# Side chains at the interface: a minibinder for a bacterial PAS domain protein

The target is a PAS domain-containing protein from bacteria, and the sequence shown may be just one domain of it.

Target sequence: MTARPAFFDRLQGWWDGRAVGGRPPHRDALSPVEIMPMLPHLLMLDLTGPAPRVLWAGTAVKEALGGNPGDRPLDRTPLGGPEAVGALAHMIAEARPVEARLGGRPALLCPLADDNGAVTAALAGLAQPDP

Its binding site combines a nonpolar patch, made of helical residues P32, V33, M36 and L39 and strand residue W56, with a more polar stretch around T59 and K62. The binder is a helical, 77-residue minibinder that meets this site with its first two helices.

Starting binder sequence: ASRRTRAAMLAAVLAIDNLLYDLAQYAPEEGELRRELENEWHRYFRLDSLRGLKALEKKARKIVAKAEKEFRARGGR

A model of the two together, with the target as the first chain:
Amino acid sequence: MTARPAFFDRLQGWWDGRAVGGRPPHRDALSPVEIMPMLPHLLMLDLTGPAPRVLWAGTAVKEALGGNPGDRPLDRTPLGGPEAVGALAHMIAEARPVEARLGGRPALLCPLADDNGAVTAALAGLAQPDP
Amino acid sequence: ASRRTRAAMLAAVLAIDNLLYDLAQYAPEEGELRRELENEWHRYFRLDSLRGLKALEKKARKIVAKAEKEFRARGGR
């Protein structure tokens, strides 16, 4: 019954088109042309440090959260907590996009790699909860 | 386009997105202005125009700075 947001398919398609041999795309591979239609619903997570940080979030994400979560630890945003930690760990282990929940909201978590091939970022799509 | 150019384009797109969000917070009554800026934003990104996006970013920063000043003058935070 729950409609999967159409942009999840577009985000998955972007990832699939940029993955090399099934490995996550480089975290610098984003093209403005490709992400702009989805951008309001996207956020970028940095995973290089000891805890995930939100690098940036689109306007729909900012509106849903009641503020700009960018440039702060994920755990200092409404998207943080054990559910988010578990979801990111799962994404890292799979090294592929996974559907999960962030702050109780449906999300598509797309792993991104550094120059060494390690998953060090995530491009995430965040759905609105149904009323 | 080079990696440097893509990064600059993305940075400009994201900066404008933040500025549009800030404009909505500081001057919610300026919906028409925000829509006009959004239309320019989409136009320049479709044209693959880094110069256009940078010019729009500069324009949007001036607009948002004015809106922020007025917002703070009426007790906003």

The structures and the binding outcomes drawn from them are all computed, not measured. Each design is made from, and compared with, the best one so far, called the parent. Substitutions are always in the binder.

## Helix 2 and the nonpolar patch

Binder F45 rests against target P32, V33 and M36. Does F to M at position 45 reduce how well the binder holds onto the target?

Prediction: No, the modelled hold becomes much firmer, and this design becomes the parent. M45 keeps target P32 and M36, while binder R46 replaces binder W41 against M36. A flexible nonpolar chain probably fits this patch better than a rigid ring.

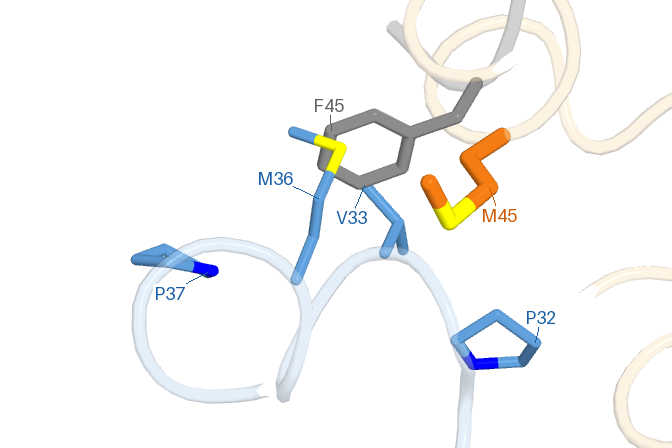
F to M at position 45, with the old side chain gray, the new one orange, and target P32, V33, M36 and P37 blue. These views use one predicted model apiece and draw its polar contacts as dashes; the text follows the consensus of the predictions, so the two can differ.

## The contact face of helix 1

Binder V13 touches target P32, while binder D17 forms a hydrogen bond with target T59 and a salt bridge with K62. Is V to M at position 13, with D to Y at position 17, an upgrade?

Prediction: No, a large downgrade is expected. No reliable bound arrangement emerges. Lost charge or added bulk could be responsible, and the two substitutions cannot be judged separately.

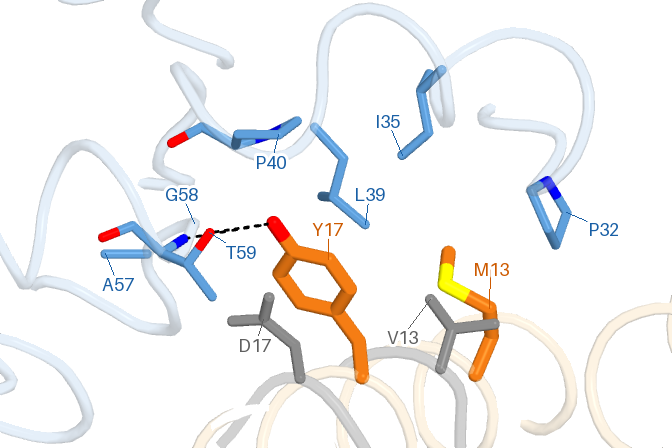
V to M at position 13 and D to Y at position 17, near target P32, L39 and T59.

What is the binding consequence of D to P at position 17, the partner of target T59 and K62?

Prediction: Decline, and a steep one. The binder cannot be placed with confidence. Proline has neither a negative charge nor a backbone amide hydrogen, so it may both remove the salt bridge and distort helix 1.

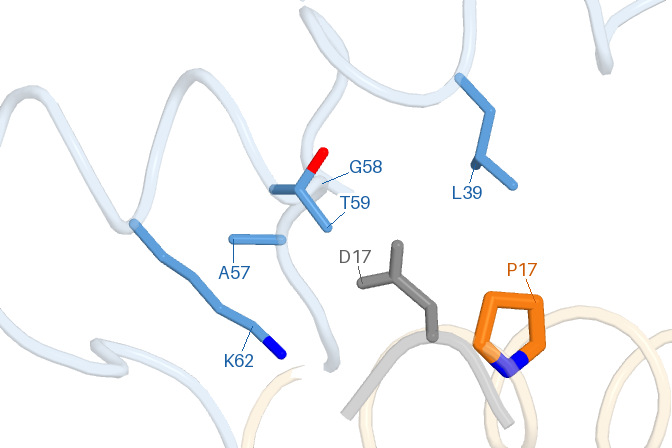
D to P at position 17, near target G58, T59 and K62.

Binder L10 lies against target L30 and P32, and binder D17 pairs with target T59 and K62. Does L to V at position 10, with D to E at position 17, loosen the binder's hold?

Prediction: Yes, the computed hold is reduced. V10 touches target L30, S31 and P32. E17 keeps both partners and adds target G58 and the T59 backbone. These contacts do not explain the decline.

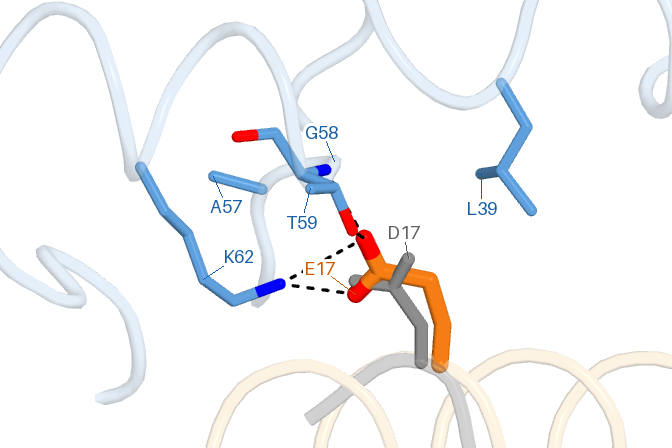
D to E at position 17, beside target G58, T59 and K62.

Is D to N at position 17, which also changes the residue bonded to target T59 and K62, an upgrade?

Prediction: No, a severe downgrade in expected binding, with no dependable placement on the target. Asparagine is close to aspartate in size but neutral, which suggests that the negative charge facing K62 matters.

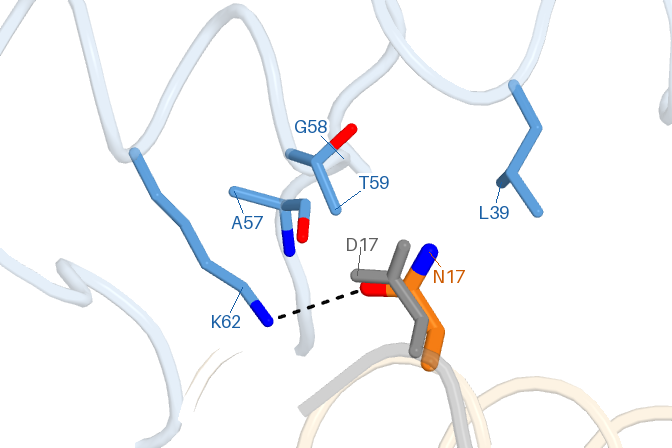
D to N at position 17, with target A57, T59 and K62.

Binder L10 contacts target L30 and P32, and binder Y21 leans on target K62 and G67. Which word describes the effect on binding of L to F at position 10 with Y to F at position 21?

Prediction: Decline, by a wide margin. F10 additionally reaches target I35 and W56, and F21 keeps the tyrosine's partners. The contacts give no clear cause, though an awkward ring at 10 or the missing hydroxyl at 21 could contribute.

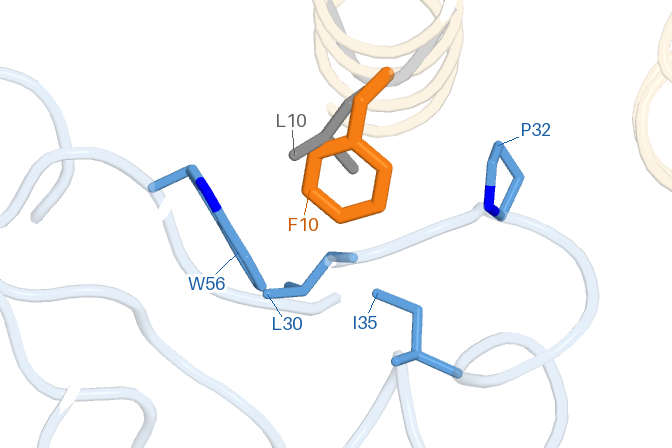
L to F at position 10, among target L30, P32, I35 and W56.

Starting from those same contacts, does L to T at position 10, with Y to N at position 21, weaken the hold?

Prediction: Yes, the modelled hold weakens. The binder shifts, putting T10 on target W56 and N21 on target T59. Binder R3 gains a salt bridge to target D28, but binder D17 loses its bridge to K62. The smaller polar side chains may fail to keep helix 1 seated as before.

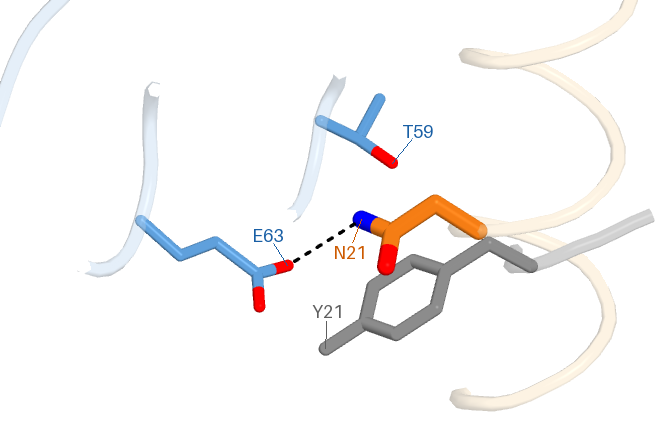
Y to N at position 21, near target T59 and E63, with the parent overlaid on the new arrangement.

The parent still has L10 on target L30 and P32, and Y21 on target K62 and G67. Is L to M at position 10, with Y to W at position 21, an upgrade?

Prediction: Yes, a computed upgrade, and both substitutions carry forward. The old contacts remain, while M10 adds target S31 and I35 and W21 adds target E63. Methionine may follow the surface more closely and tryptophan may cover more of it, but neither can be credited alone.

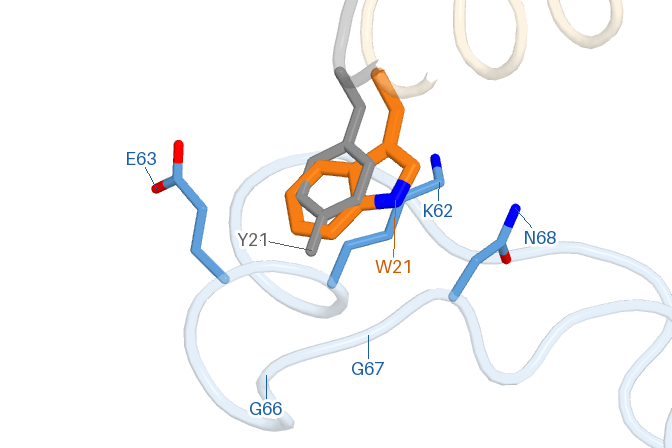
Y to W at position 21, beside target K62, E63 and G67.

## Around target P32 and K62

Binder M45 sits on target P32 and M36. What follows for binding from M to E at position 45?

Prediction: Decline, a large one. E45 finds no stable partner, and binder H42 and R46 lose touch with target M36. A carboxylate is costly to remove from water, which probably makes it a poor match for this nonpolar patch.

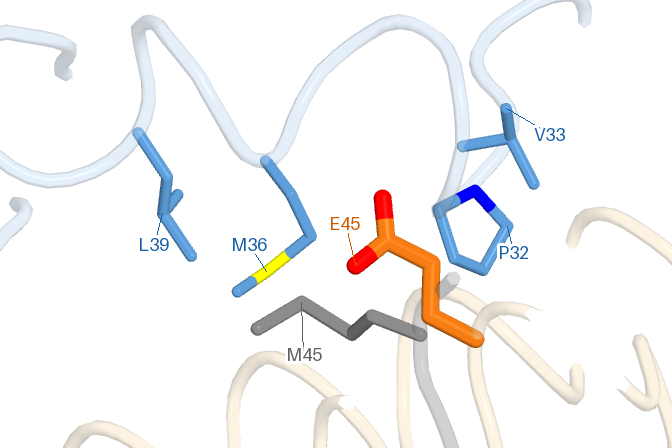
M to E at position 45, near target P32, V33, M36 and L39.

Binder N18 hydrogen-bonds to target K62 and N68. Does N to D at position 18 reduce the hold?

Prediction: No, the expected hold is about the same, and the parent keeps N18. D18 forms a salt bridge with target K62 and retains the bond to N68. The new attraction may be offset by repulsion from neighbouring binder D17.

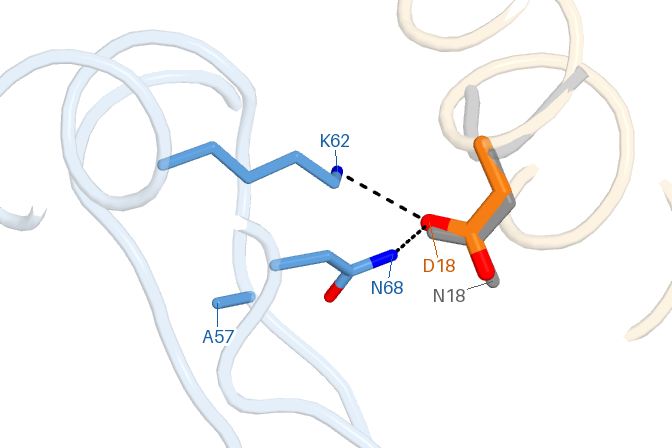
N to D at position 18, with target A57, K62 and N68.

Binder M10 covers target L30, S31, P32 and I35, and binder W21 covers target K62, E63 and G67. Is M to L at position 10, with W to H at position 21, an upgrade?

Prediction: No, a major downgrade. L10 now meets target W56, while H21 touches target T59 and hydrogen-bonds to E63. Binder D17 loses its salt bridge to target K62, and binder N18 its bond to N68. Together, the substitutions seem to pull helix 1 off its polar partners.

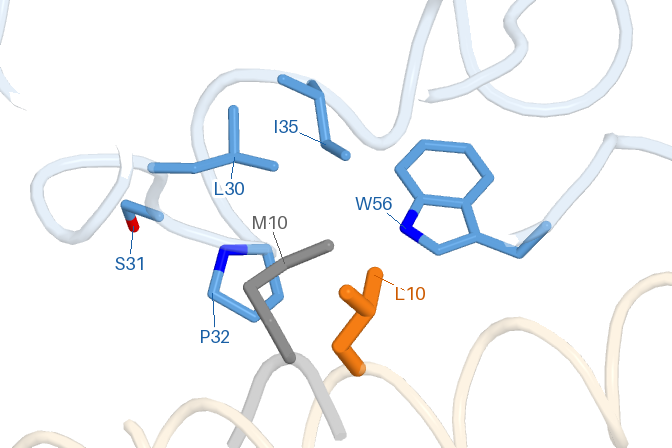
M to L at position 10, among target L30, P32, I35 and W56.

Binder M9 touches target P32, and binder D17 engages target T59 and K62. Which word sums up the effect of M to Y at position 9 with D to W at position 17?

Prediction: Decline, and a sharp one. No convincing complex is found. Putting a bulky neutral ring in place of aspartate is a plausible cause, although Y9 may contribute.

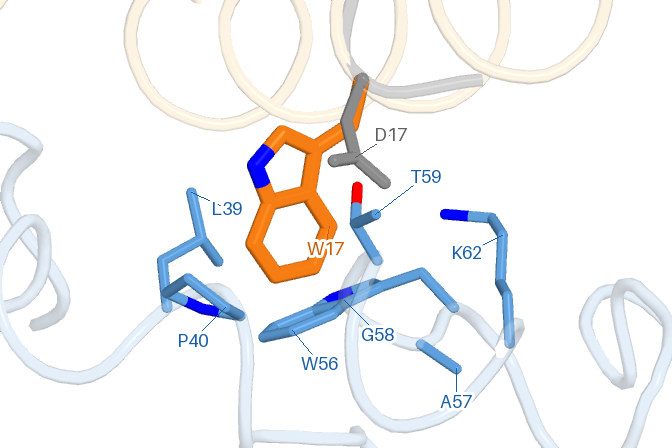
D to W at position 17, overlaid on the parent's arrangement, near target W56, T59 and K62.

Does M to Q at position 10, where methionine lies along target L30, S31, P32 and I35, loosen the hold?

Prediction: Yes, the computed hold is greatly reduced, and the binder's placement becomes uncertain. Glutamine has a similar reach but a polar tip, so this position appears to need nonpolar character.

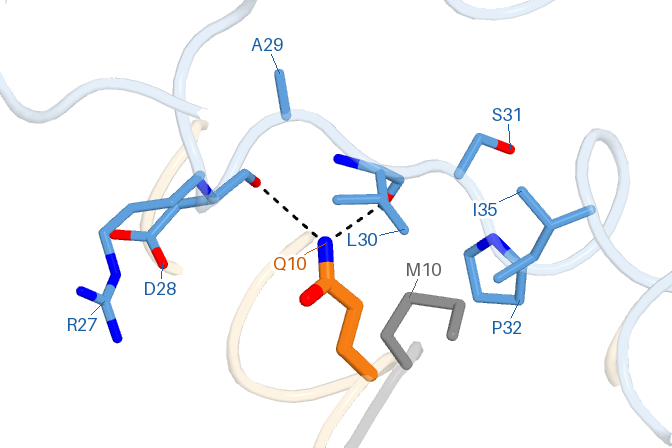
M to Q at position 10, near target L30, S31, P32 and I35.

## The acidic rim

Binder R3 touches target H26 and D28 and forms a salt bridge with D115, while binder D17 pairs with target T59 and K62. Is R to L at position 3, with D to N at position 17, an upgrade?

Prediction: No, a large downgrade is expected. L3 keeps only target D28, and N17 bonds to the backbone of target A57. Both salt bridges disappear, and either loss could matter.

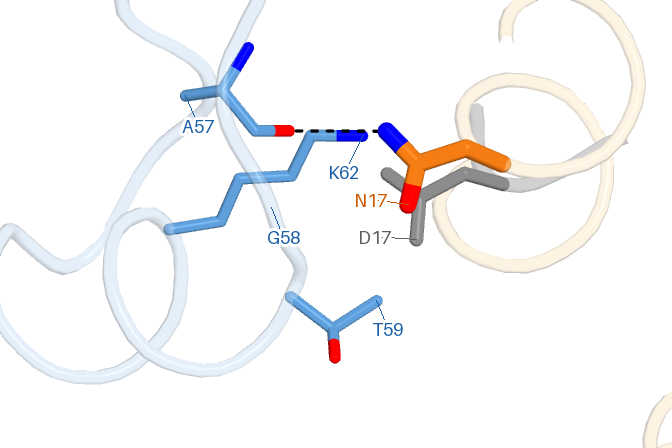
D to N at position 17, beside target A57, G58, T59 and K62.

Binder R3 still meets target H26, D28 and D115, and binder loop residue D48 only grazes target P32 and V33. What comes of R to E at position 3 with D to P at position 48?

Prediction: Decline, on a large scale. E3 makes no lasting contact, P48 rests on target V33, and binder H42 and R46 leave target M36. The acidic rim probably repels glutamate, and proline may also reshape the loop.

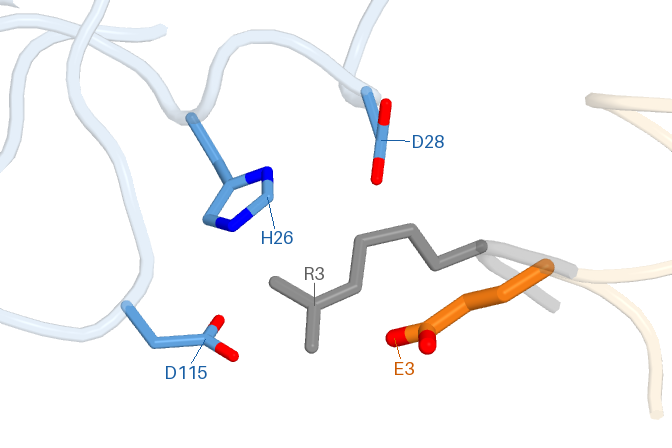
R to E at position 3, with target H26, D28 and D115.

## Target W56 and its surroundings

Binder L14 contacts target W56, and binder L53, in helix 3, just brushes target P32. Does L to H at position 14, with L to W at position 53, reduce the hold?

Prediction: Yes, the modelled hold is far weaker. H14 stays on target W56 and W53 settles against target P32, while binder W41 replaces R46 on target M36. Burying a polar histidine or crowding the patch could be costly, but the contacts do not settle which.

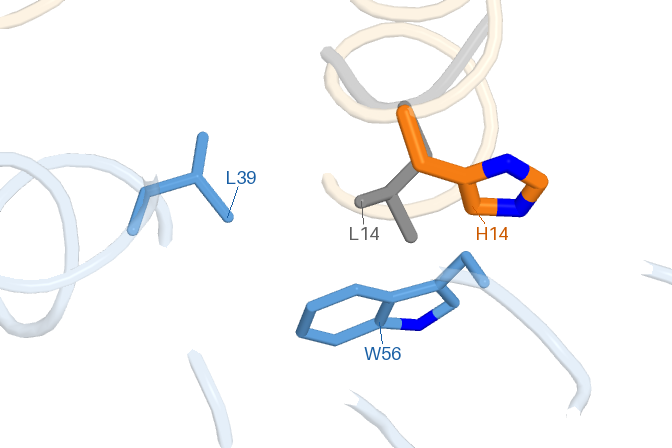
L to H at position 14, beside target L39 and W56.

Binder D17 bonds to target T59 and K62, and binder W21 spans target K62, E63 and G67. Is D to G at position 17, with W to K at position 21, an upgrade?

Prediction: No, a steep downgrade, without a trustworthy bound structure. Glycine removes the carboxylate and may loosen the helix, while lysine gives up aromatic surface and may repel target K62.

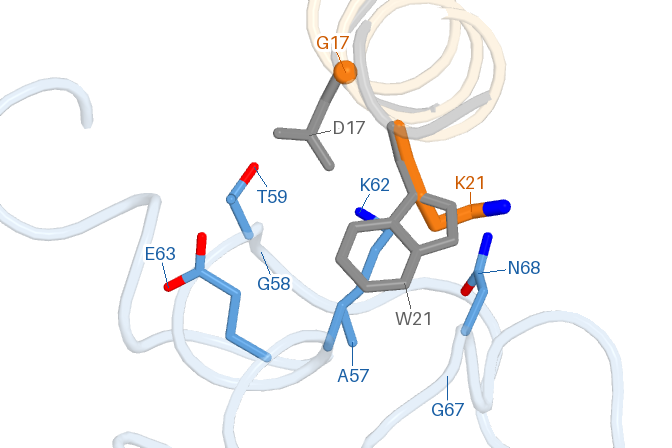
D to G at position 17 and W to K at position 21, overlaid on the parent's arrangement, near target T59, K62 and E63.

Binder L14 lies on target W56, and binder H42, in helix 2, on target M36. Which word describes the binding consequence of L to F at position 14 with H to K at position 42?

Prediction: Improvement, and this design becomes the parent. F14 reaches target M44 as well as W56, and K42 stays on target M36. Binder R6 gains target A29 and L30, and binder D17 switches its hydrogen bond from T59 to W56. Aromatic packing may help, though its effect cannot be separated from the lysine's.

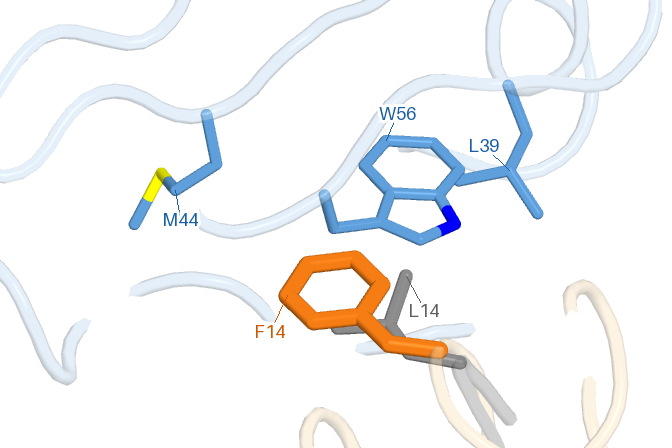
L to F at position 14, among target L39, M44 and W56.

Binder D17 now engages target W56 and K62, and binder K42 touches target M36. Does D to N at position 17, with K to V at position 42, weaken the hold?

Prediction: Yes, the expected hold is reduced. N17 hydrogen-bonds to target K62 and the A57 backbone, and V42 scarcely reaches target M36. The lost salt bridge and the shorter side chain at 42 may both count.

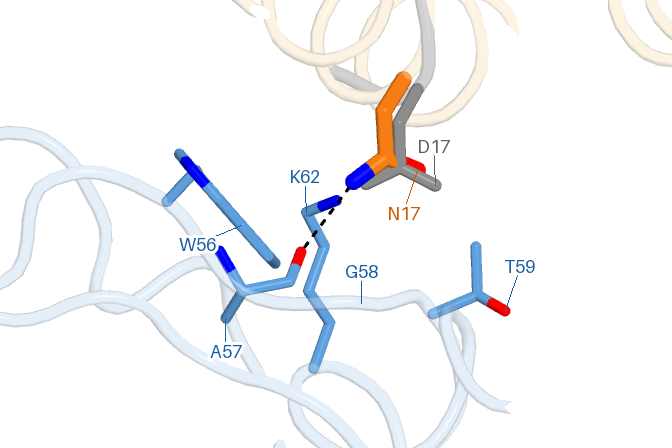
D to N at position 17, near target W56, A57 and K62.

## The whole interface

The best design overall carries M10, F14, W21, K42 and M45. It is predicted to bind far better than the starting design, and its interface is modelled with confidence.

Final binder sequence: ASRRTRAAMMAAVFAIDNLLWDLAQYAPEEGELRRELENEWKRYMRLDSLRGLKALEKKARKIVAKAEKEFRARGGR

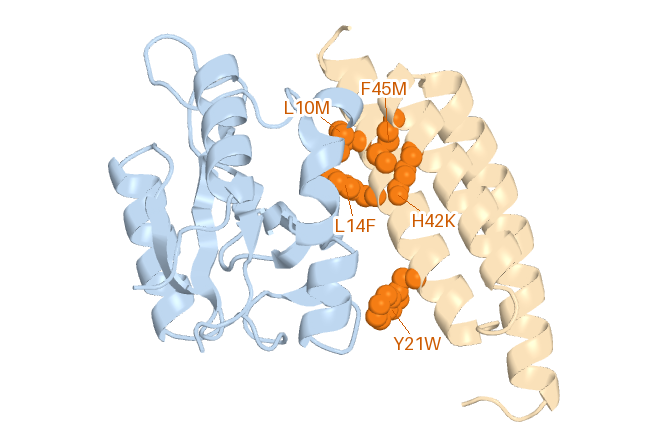
The final complex, with the target pale blue, the binder pale orange, and side chains that differ from the start as orange spheres.

The predictions favor a short, negatively charged side chain at binder position 17, facing target K62. Every design that replaces this aspartate fares worse, even one with glutamate, although that design also changes position 10. Position 18 accepts asparagine or aspartate, and arginine at 3 appears to suit target D28 and D115.

Around target P32, the predictions favor flexible, nonpolar methionines at binder positions 10 and 45. They also favor aromatic rings, with phenylalanine at 14 against target M44 and W56 and tryptophan at 21 across target K62, E63 and G67, and a side chain at 42 long enough to reach target M36. Only the gain from M45 is isolated, since M10 comes paired with W21, and F14 with K42.

The clearest things to avoid, on these predictions, are a neutral or helix-breaking residue at 17, a polar one at 10 and an acidic one at 45. Paired substitutions also cast doubt on glutamate at 3, histidine at 14 and smaller polar residues at 21.